# Designing a minibinder for CCR4-NOT transcription complex subunit 9

The target is CCR4-NOT transcription complex subunit 9.

Target sequence: MHSLATAAPVPTALAQVDREKIYQWINELSSPETRENALLELSKKRESVPDLAPMLWHSFGTIAALLQEIVNIYPSINPPTLTAHQSNRVCNALALLQCVASHPETRSAFLAAHIPLFLYPFLHTVSKTRPFEYLRLTSLGVIGES

Starting binder sequence: MSEELEEKFEELEERLEEVKASGNHEEAEELYEEQDELYDENPGDEEFAVKSIRFFMQILEILQSQ

Backbone model:
Amino acid sequence: MHSLATAAPVPTALAQVDREKIYQWINELSSPETRENALLELSKKRESVPDLAPMLWHSFGTIAALLQEIVNIYPSINPPTLTAHQSNRVCNALALLQCVASHPETRSAFLAAHIPLFLYPFLHTVSKTRPFEYLRLTSLGVIGES
Amino acid sequence: MSEELEEKFEELEERLEEVKASGNHEEAEELYEEQDELYDENPGDEEFAVKSIRFFMQILEILQSQ
Repeated sequence: MHSLATAAPVPTALAQVDREKIYQWINELSSPETRENALLELSKKRESVPDLAPMLWHSFGTIAALLQEIVNIYPSINPPTLTAHQSNRVCNALALLQCVASHPETRSAFLAAHIPLFLYPFLHTVSKTRPFEYLRLTSLGVIGES
Repeated sequence: MSEELEEKFEELEERLEEVKASGNHEEAEELYEEQDELYDENPGDEEFAVKSIRFFMQILEILQSQ
């Protein structure tokens, strides 16, 4: 009961500041007004925060927000009107879902929820524009973790 | 999931079936809010978390239909 509760090495002061920012951005995912910036910043940090996936998964409003971002672009698939801004934004959400899909603590629950089914419409797109190429590539990354 | 939570969730699922038949967006949003509250009251139940996400996915499908 002693060292394991506190045994994790204390991060450097810079790493602790980054961790407070991570919590702030996760909270900001729940509000439409702050979500876009939070998606961008969390996506940039995803490989440097080893427990990001459980933090995202255990916040229900967070997963719901990521799923909302996915379905919000369905009207832009056909007709194929997806813009670079829309593609970048949804792909930031997909990058966070990829963290959840690949993490040992969250992978089973992610698959049991059948979240990858929401990505198949993206894989069926045929447009050769860069927004769609990025969307397909990023969606394949999430599905490949499954 | 406790028996009490299962009963509450089953009631939400029954209402979801009615909302799927009607397509009413306001009722779908109301169900989302009720599910969100129930989820917040029951942290740490992984089975319920998965069921909640799947419930929300169905809400999104309703809201995307015209």

Every structure and outcome here is a computer prediction, not a laboratory measurement.

## 1. What does Ile53Tyr do?

Prediction: The modelled interface deteriorates. This change puts a larger, aromatic side chain on the binder's third helix. Neither version settles into a reliable position on the target, so contacts cannot explain the decline. The starting sequence stays.

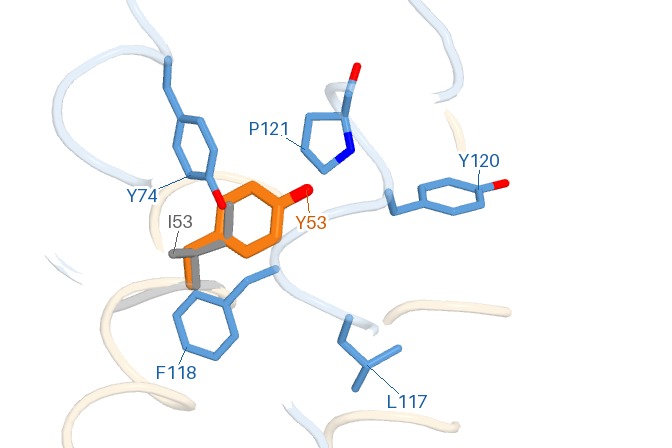
Ile53Tyr near target Tyr74, Leu117 and Phe118, with the old binder laid onto the new pose (old side chain gray, new one orange, target residues blue). Each close-up shows one of several predicted models, with close polar atoms joined by dashes; some don't hold up in repeat predictions, and the text doesn't count them.

## 2. How does Glu46Thr fare?

Prediction: The modelled interface deteriorates relative to the start. Threonine shortens a side chain on the third helix and removes its negative charge. The binder's placement is uncertain both before and after, leaving the cause open, and the change is dropped.

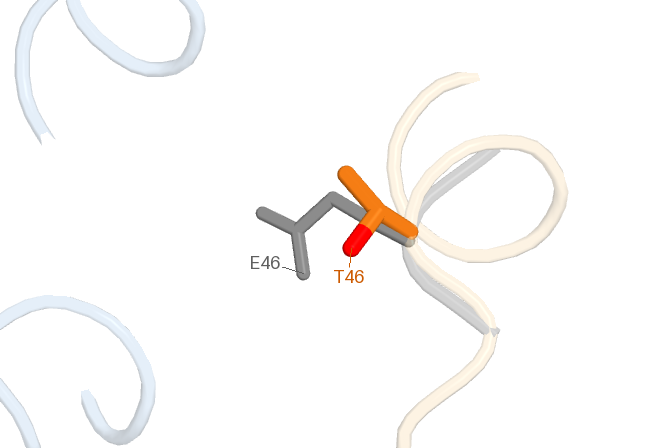
Glu46Thr, with the old binder laid onto the new pose and no target residue close enough to draw.

## 3. What happens with Asp36Trp, Tyr39Ile and Val50Tyr?

Prediction: Together they make the modelled interface deteriorate. The first two alter the binder's second helix, while the last adds a ring to the third. There is still no dependable pose to interpret, and the starting sequence remains the best design so far.

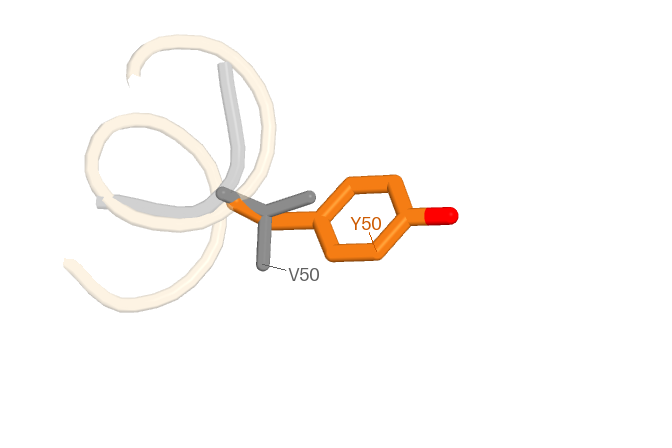
Val50Tyr, with the old binder laid onto the new pose and no target residue within drawing range.

## 4. What about Gly44Asp, Phe56Gln and Gln64Asp?

Prediction: The modelled interface improves greatly, and the binder now docks in a well-defined way. On its third helix, Gln56 rests against target Phe60 and hydrogen-bonds to the backbone of target Gly61. Binder Asp64 lies against target Pro32 and forms a salt bridge with target Arg35. Asp44, in a binder loop, has no consistent partner.

Glutamine's amide can make a hydrogen bond that phenylalanine cannot, and aspartate complements arginine's positive charge. Either could help fix the pose, but this design cannot separate the three changes. All are carried forward.

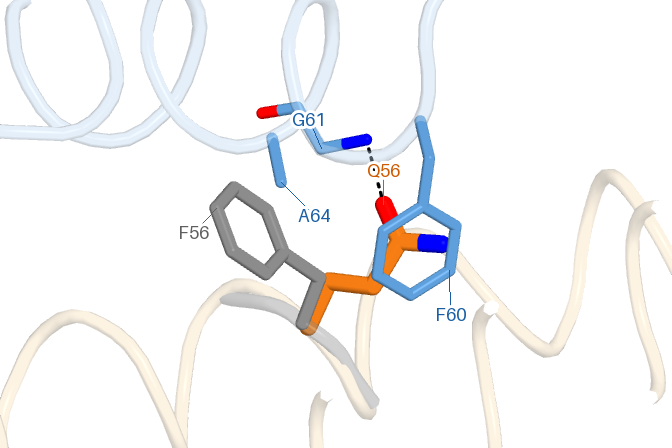
Phe56Gln beside target Phe60, Gly61 and Ala64, with the old binder laid onto the new pose.

## 5. What is the effect of Asp64Asn?

Prediction: Against design 4, the modelled interface deteriorates sharply. Asparagine is nearly the same shape as aspartate and still touches target Pro32, but it is neutral, and the salt bridge to target Arg35 disappears. That points to charge as the important feature here. The binder keeps Asp64.

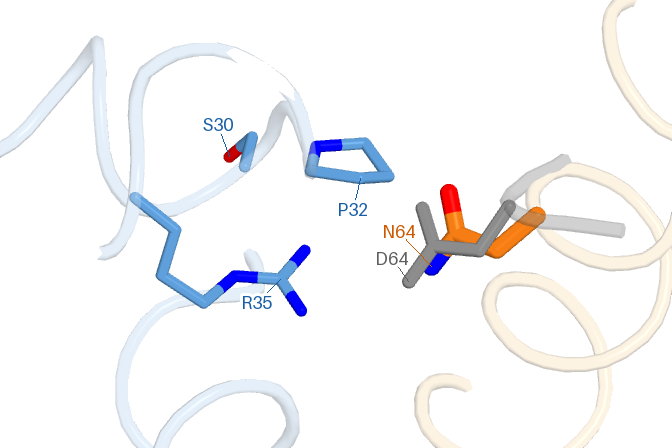
Asp64Asn with target Ser30, Pro32 and Arg35.

## 6. How do Tyr32Met, Gln35Trp and Val50Phe play out?

Prediction: The modelled interface deteriorates badly. In the best design so far, binder Tyr32 and Gln35 lean on target Phe60, while binder Val50 sits against target Ala112 and Ala113. With the changes, the binder has no reliable placement. Two new rings may crowd these surfaces, though no single change can be blamed. None is kept.

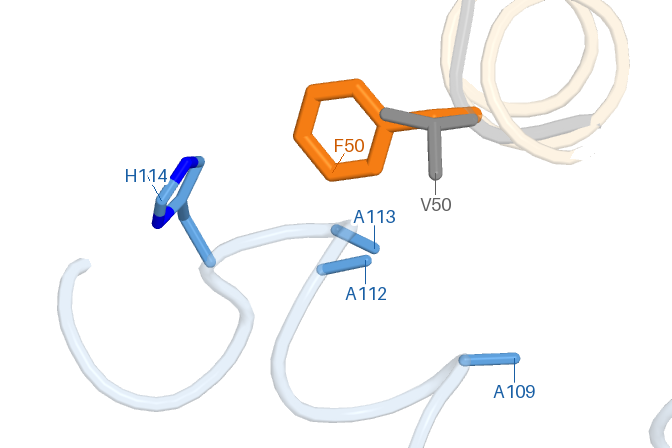
Val50Phe near target Ala109, Ala112 and Ala113, with the variant laid onto the earlier design's pose.

## 7. What comes of Asp36Lys?

Prediction: The modelled interface improves by a wide margin. This position on the second helix touches target Phe60 before and after, and the only contact difference is that binder Leu60 leaves target Ala64.

The contacts alone do not explain the gain. Lysine's long hydrocarbon stem and positive tip plausibly suit an aromatic ring better than a short, negative aspartate does. This becomes the best design so far.

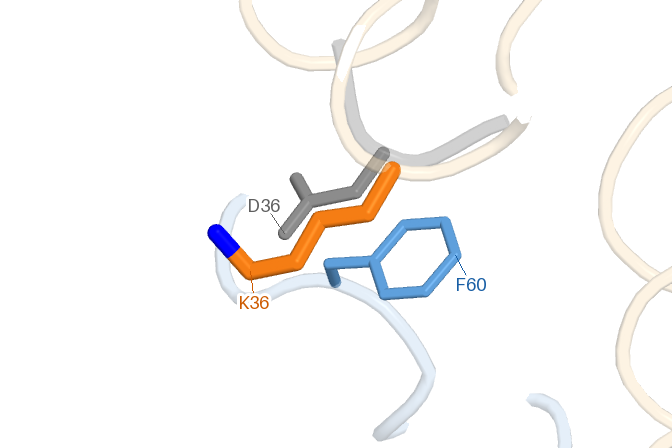
Asp36Lys next to target Phe60.

## 8. Where do Val50Tyr, Ile53Trp and Arg54Leu lead?

Prediction: The modelled interface deteriorates steeply, and all three third-helix changes are discarded. Binder Trp53 keeps isoleucine's partners, target Trp57 and Ile63, and also reaches target Ala64, Leu67, Ala113 and Ile115. Binder Tyr50 gives up target Trp57 and Ala112 and picks up Phe118, which binder position 54 touches in both versions.

Elsewhere, binder Tyr39 and Gln56 lose their hydrogen bonds to the target backbone, and binder Met57 leaves target Phe118. The larger rings may prop the binder out of position, so touching more residues need not mean a better fit.

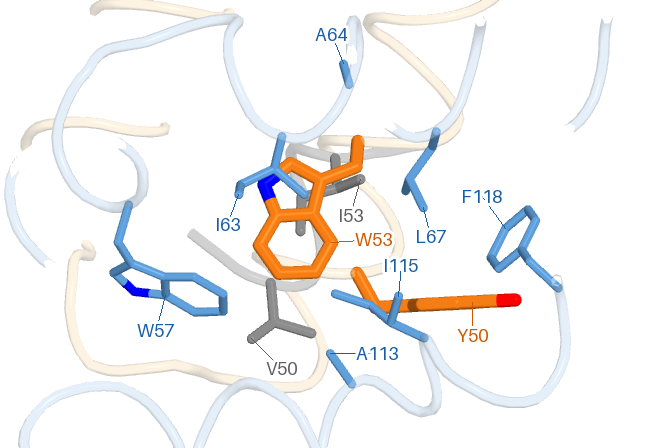
Ile53Trp and Val50Tyr among target Trp57, Ile63, Leu67, Ala113 and Phe118.

## 9. What does Glu37Val do?

Prediction: The modelled interface is essentially unchanged. Although it neighbours Lys36 on the binder's second helix, position 37 makes no lasting contact with the target as either residue. That probably explains why losing its charge matters so little. Glu37 stays.

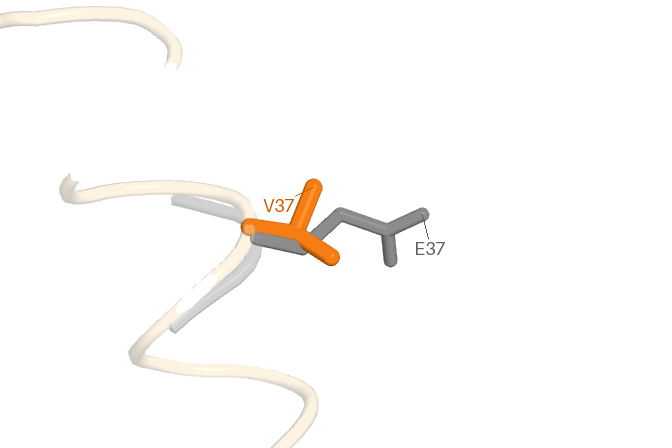
Glu37Val, with no target residue near enough to show.

## 10. What about Tyr32Met alone?

Prediction: The modelled interface holds about level. Methionine, flexible and nonpolar, takes over tyrosine's contact with target Phe60. Binder Ile53 gains a contact with target Ala64, while binder Gln56 loses its hydrogen bond to target Gly61.

The change is not kept. Its tolerance here suggests that design 6 suffered from its other changes, although that design also lacked Lys36.

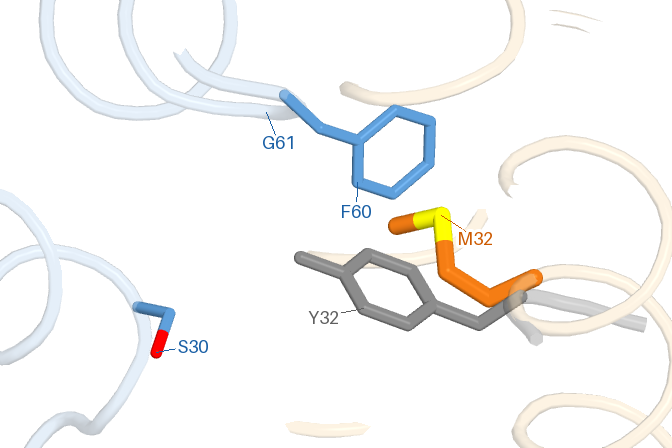
Tyr32Met with target Ser30, Phe60 and Gly61.

## 11. And Tyr32Phe?

Prediction: Again the modelled interface hardly shifts. Removing the hydroxyl leaves the ring against target Phe60. Binder Tyr39 adds packing and a backbone hydrogen bond with target His58, and binder Ile53 reaches target Ala64, with no net benefit. Position 32 seems to need only a suitable nonpolar surface. Design 7 remains the best design so far.

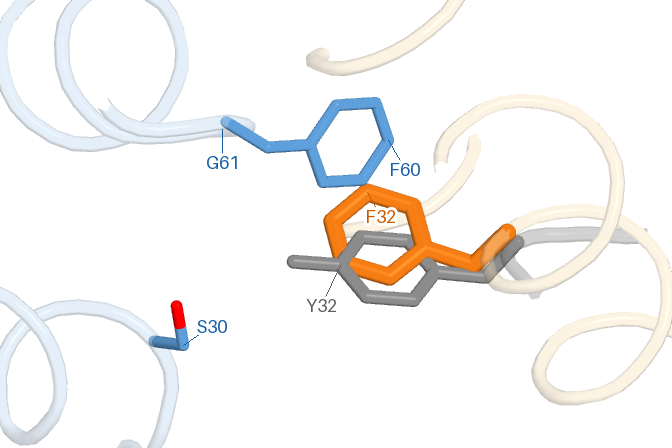
Tyr32Phe with target Ser30, Phe60 and Gly61.

## 12. How does Asp64Ser fare?

Prediction: The modelled interface deteriorates, so Asp64 is retained. Small, neutral serine loses both the salt bridge to target Arg35 and the contact with target Pro32, though binder Leu60 regains target Ala64.

As with asparagine, removing the charge appears costly. The contacts do not say why this drop is milder, and the two changes are made in different parent designs.

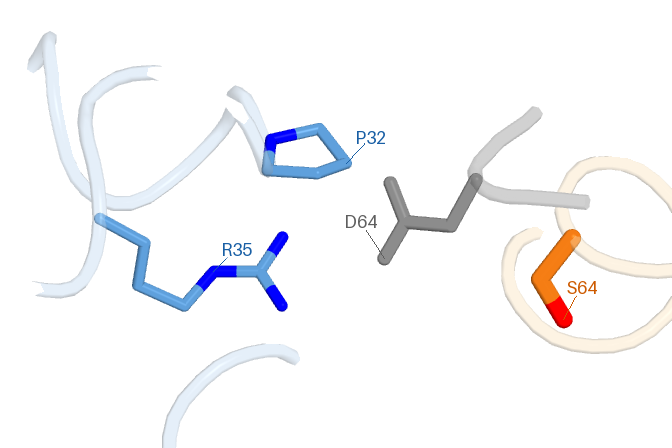
Asp64Ser near target Pro32 and Arg35.

## 13. What happens with Gln35Met?

Prediction: The modelled interface improves. Both side chains reach from the binder's second helix to target Phe60, but methionine replaces a polar amide with a nonpolar, sulfur-containing end, probably a better match for the ring.

There are also shifts farther away: binder Tyr39 now rests on target His58, binder Glu46 touches and hydrogen-bonds to target Ser108, and binder Ile53 leaves target Ile63. Met35 joins the best design so far.

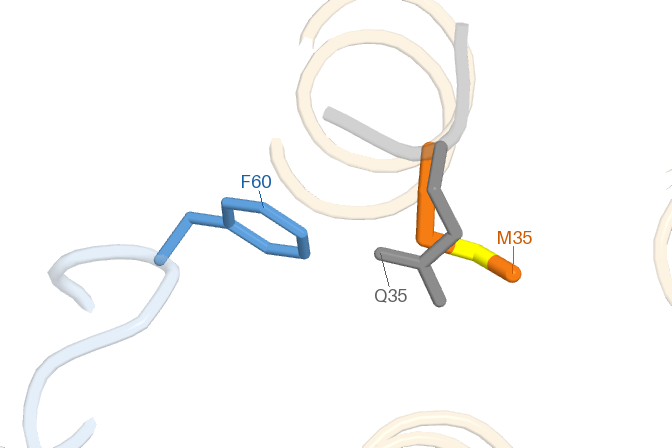
Gln35Met against target Phe60.

## 14. What is the effect of Tyr39His?

Prediction: The modelled interface stays much the same. Histidine's smaller ring, on the second helix, still meets target Phe60 but loses tyrosine's contact with target His58 and its hydrogen bond to the backbone of target Trp57. Binder Glu46 and Ala49 part from target Ser108 and Trp57 respectively, while binder Ile53 regains target Ile63.

Those lost contacts seem dispensable as long as the rest of the interface holds. Tyr39 is kept.

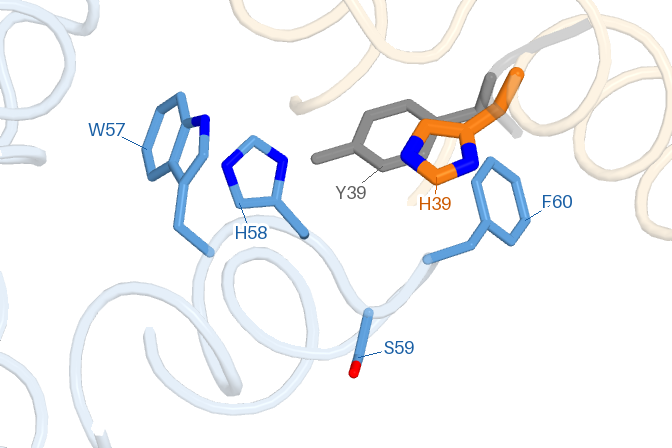
Tyr39His with target Trp57, His58, Ser59 and Phe60.

## 15. How do Ala49Phe, Leu60Glu and Asp64Gln play out?

Prediction: The modelled interface deteriorates severely, and these third-helix changes are dropped. Binder Phe49 touches target Trp57, as alanine does. Binder Glu60 trades leucine's contact with target Ala65 for one with Gln68 and takes over the salt bridge to target Arg35. Binder Gln64 only grazes target Gln68 and Asn72.

Binder Tyr39 also switches its backbone hydrogen bond from target Trp57 to His58, and binder Glu46 loses its bond to target Ser108. A relocated salt bridge does not rescue this combination, though the decline could also come from added bulk or the loss of leucine.

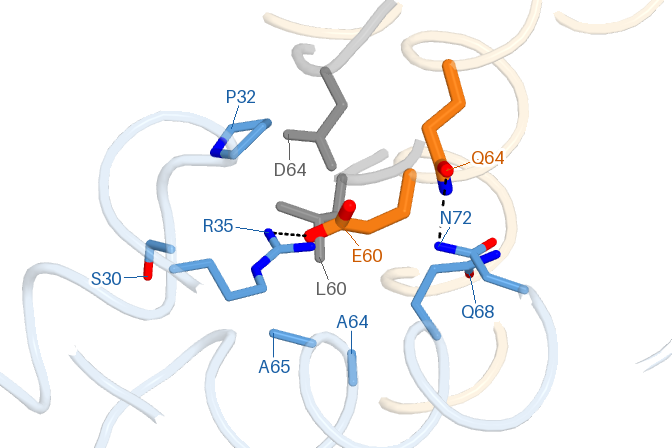
Leu60Glu and Asp64Gln with target Pro32, Arg35, Ala65, Gln68 and Asn72.

## 16. What comes of Lys36Phe, Gln56Met and Met57Leu?

Prediction: The modelled interface deteriorates heavily, and the pose becomes uncertain. In the best design so far, binder Lys36 and Gln56 flank target Phe60, and binder Met57 spans target Ala64, Leu67, Gln68 and Phe118.

Phenylalanine removes the positive charge, methionine cannot reproduce glutamine's hydrogen bond to target Gly61, and branched leucine has a shorter reach than methionine. Any of these could contribute, and none is carried forward.

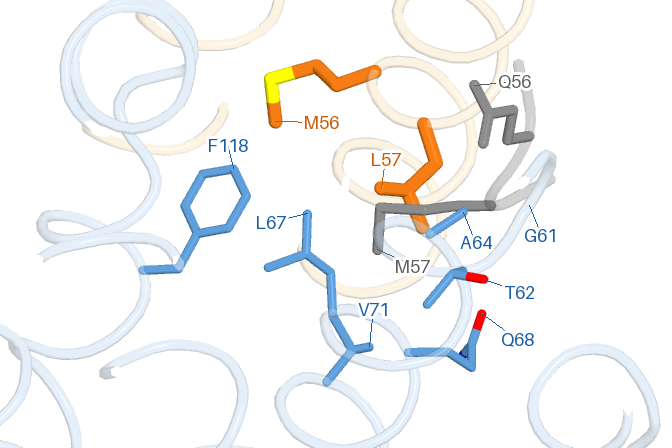
Met57Leu and Gln56Met near target Gly61, Ala64, Leu67, Gln68 and Phe118.

## 17. What does Pro43Leu do?

Prediction: It makes no real difference to the modelled interface. In the loop between the binder's second and third helices, proline just brushes target His58, whereas leucine sits more fully against it. This contact may be too peripheral to matter, and Pro43 stays.

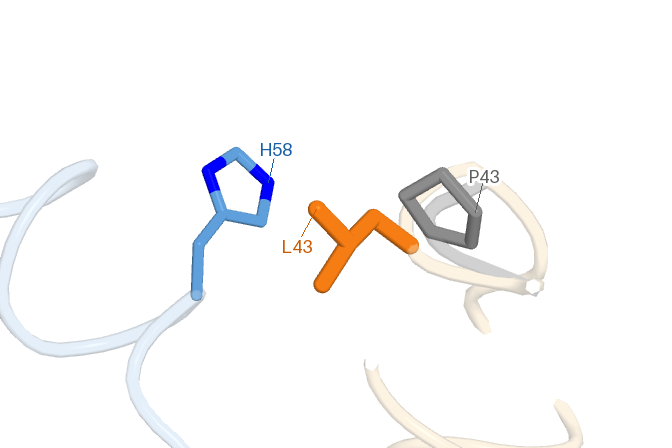
Pro43Leu beside target His58.

## 18. What about Tyr39Lys, Gln56Arg and Leu60Arg?

Prediction: The modelled interface deteriorates dramatically, leaving no trustworthy pose. The changes replace the binder's Tyr39 and Gln56, which both touch target Phe60 and hydrogen-bond to the nearby backbone, and its Leu60, which covers target Ala65.

Three long, positive side chains may be hard to accommodate on this largely uncharged surface, and binder Arg60 could repel target Arg35. Their separate effects are unknown, and all three are dropped.

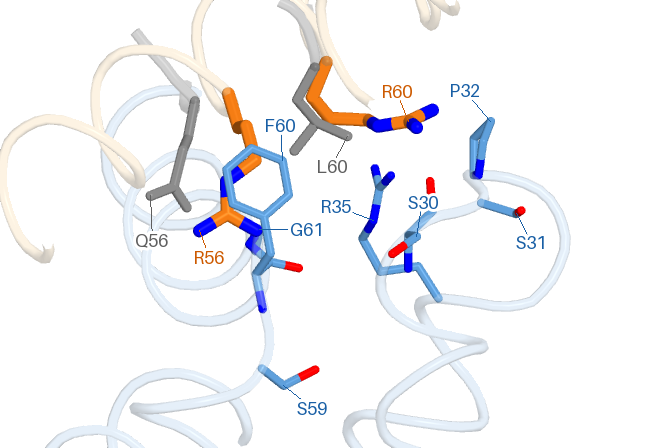
Gln56Arg and Leu60Arg near target Pro32, Arg35, Phe60 and Gly61, with the variant laid onto the earlier design's pose.

## What does this target want from a binder?

Design 13 is the best overall. It carries Gln35Met, Asp36Lys, Gly44Asp, Phe56Gln and Gln64Asp, and its modelled interface is confidently placed and far better than the starting one.

Final binder sequence: MSEELEEKFEELEERLEEVKASGNHEEAEELYEEMKELYDENPDDEEFAVKSIRFQMQILEILDSQ

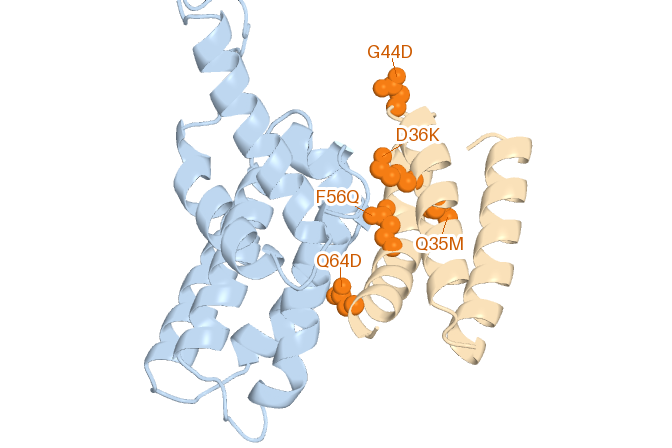
The final complex, with the target pale blue, the binder pale orange and side chains that differ from the start as orange spheres.

The predictions favor surrounding the target's Phe60 loop with binder positions 32, 35, 36, 39 and 56. Methionine is preferred to glutamine at 35, and lysine to aspartate at 36. Position 32 accepts tyrosine, phenylalanine or methionine, and 39 accepts tyrosine or histidine. Gln56 adds a hydrogen bond to the target backbone, though its contribution is never isolated.

Along the binder's third helix, they favor keeping the nonpolar Ala49, Val50, Ile53, Met57 and Leu60, which cover target Trp57, Ala64, Ala65, Leu67, Ala112, Ala113 and Phe118. Most of that evidence comes from combined changes. Support is more direct for a negatively charged aspartate at binder position 64, paired with target Arg35.

The predictions argue against neutralizing Asp64, against combinations that put large rings at binder positions 49, 50 or 53, and against adding positive charges at 39, 56 and 60 together.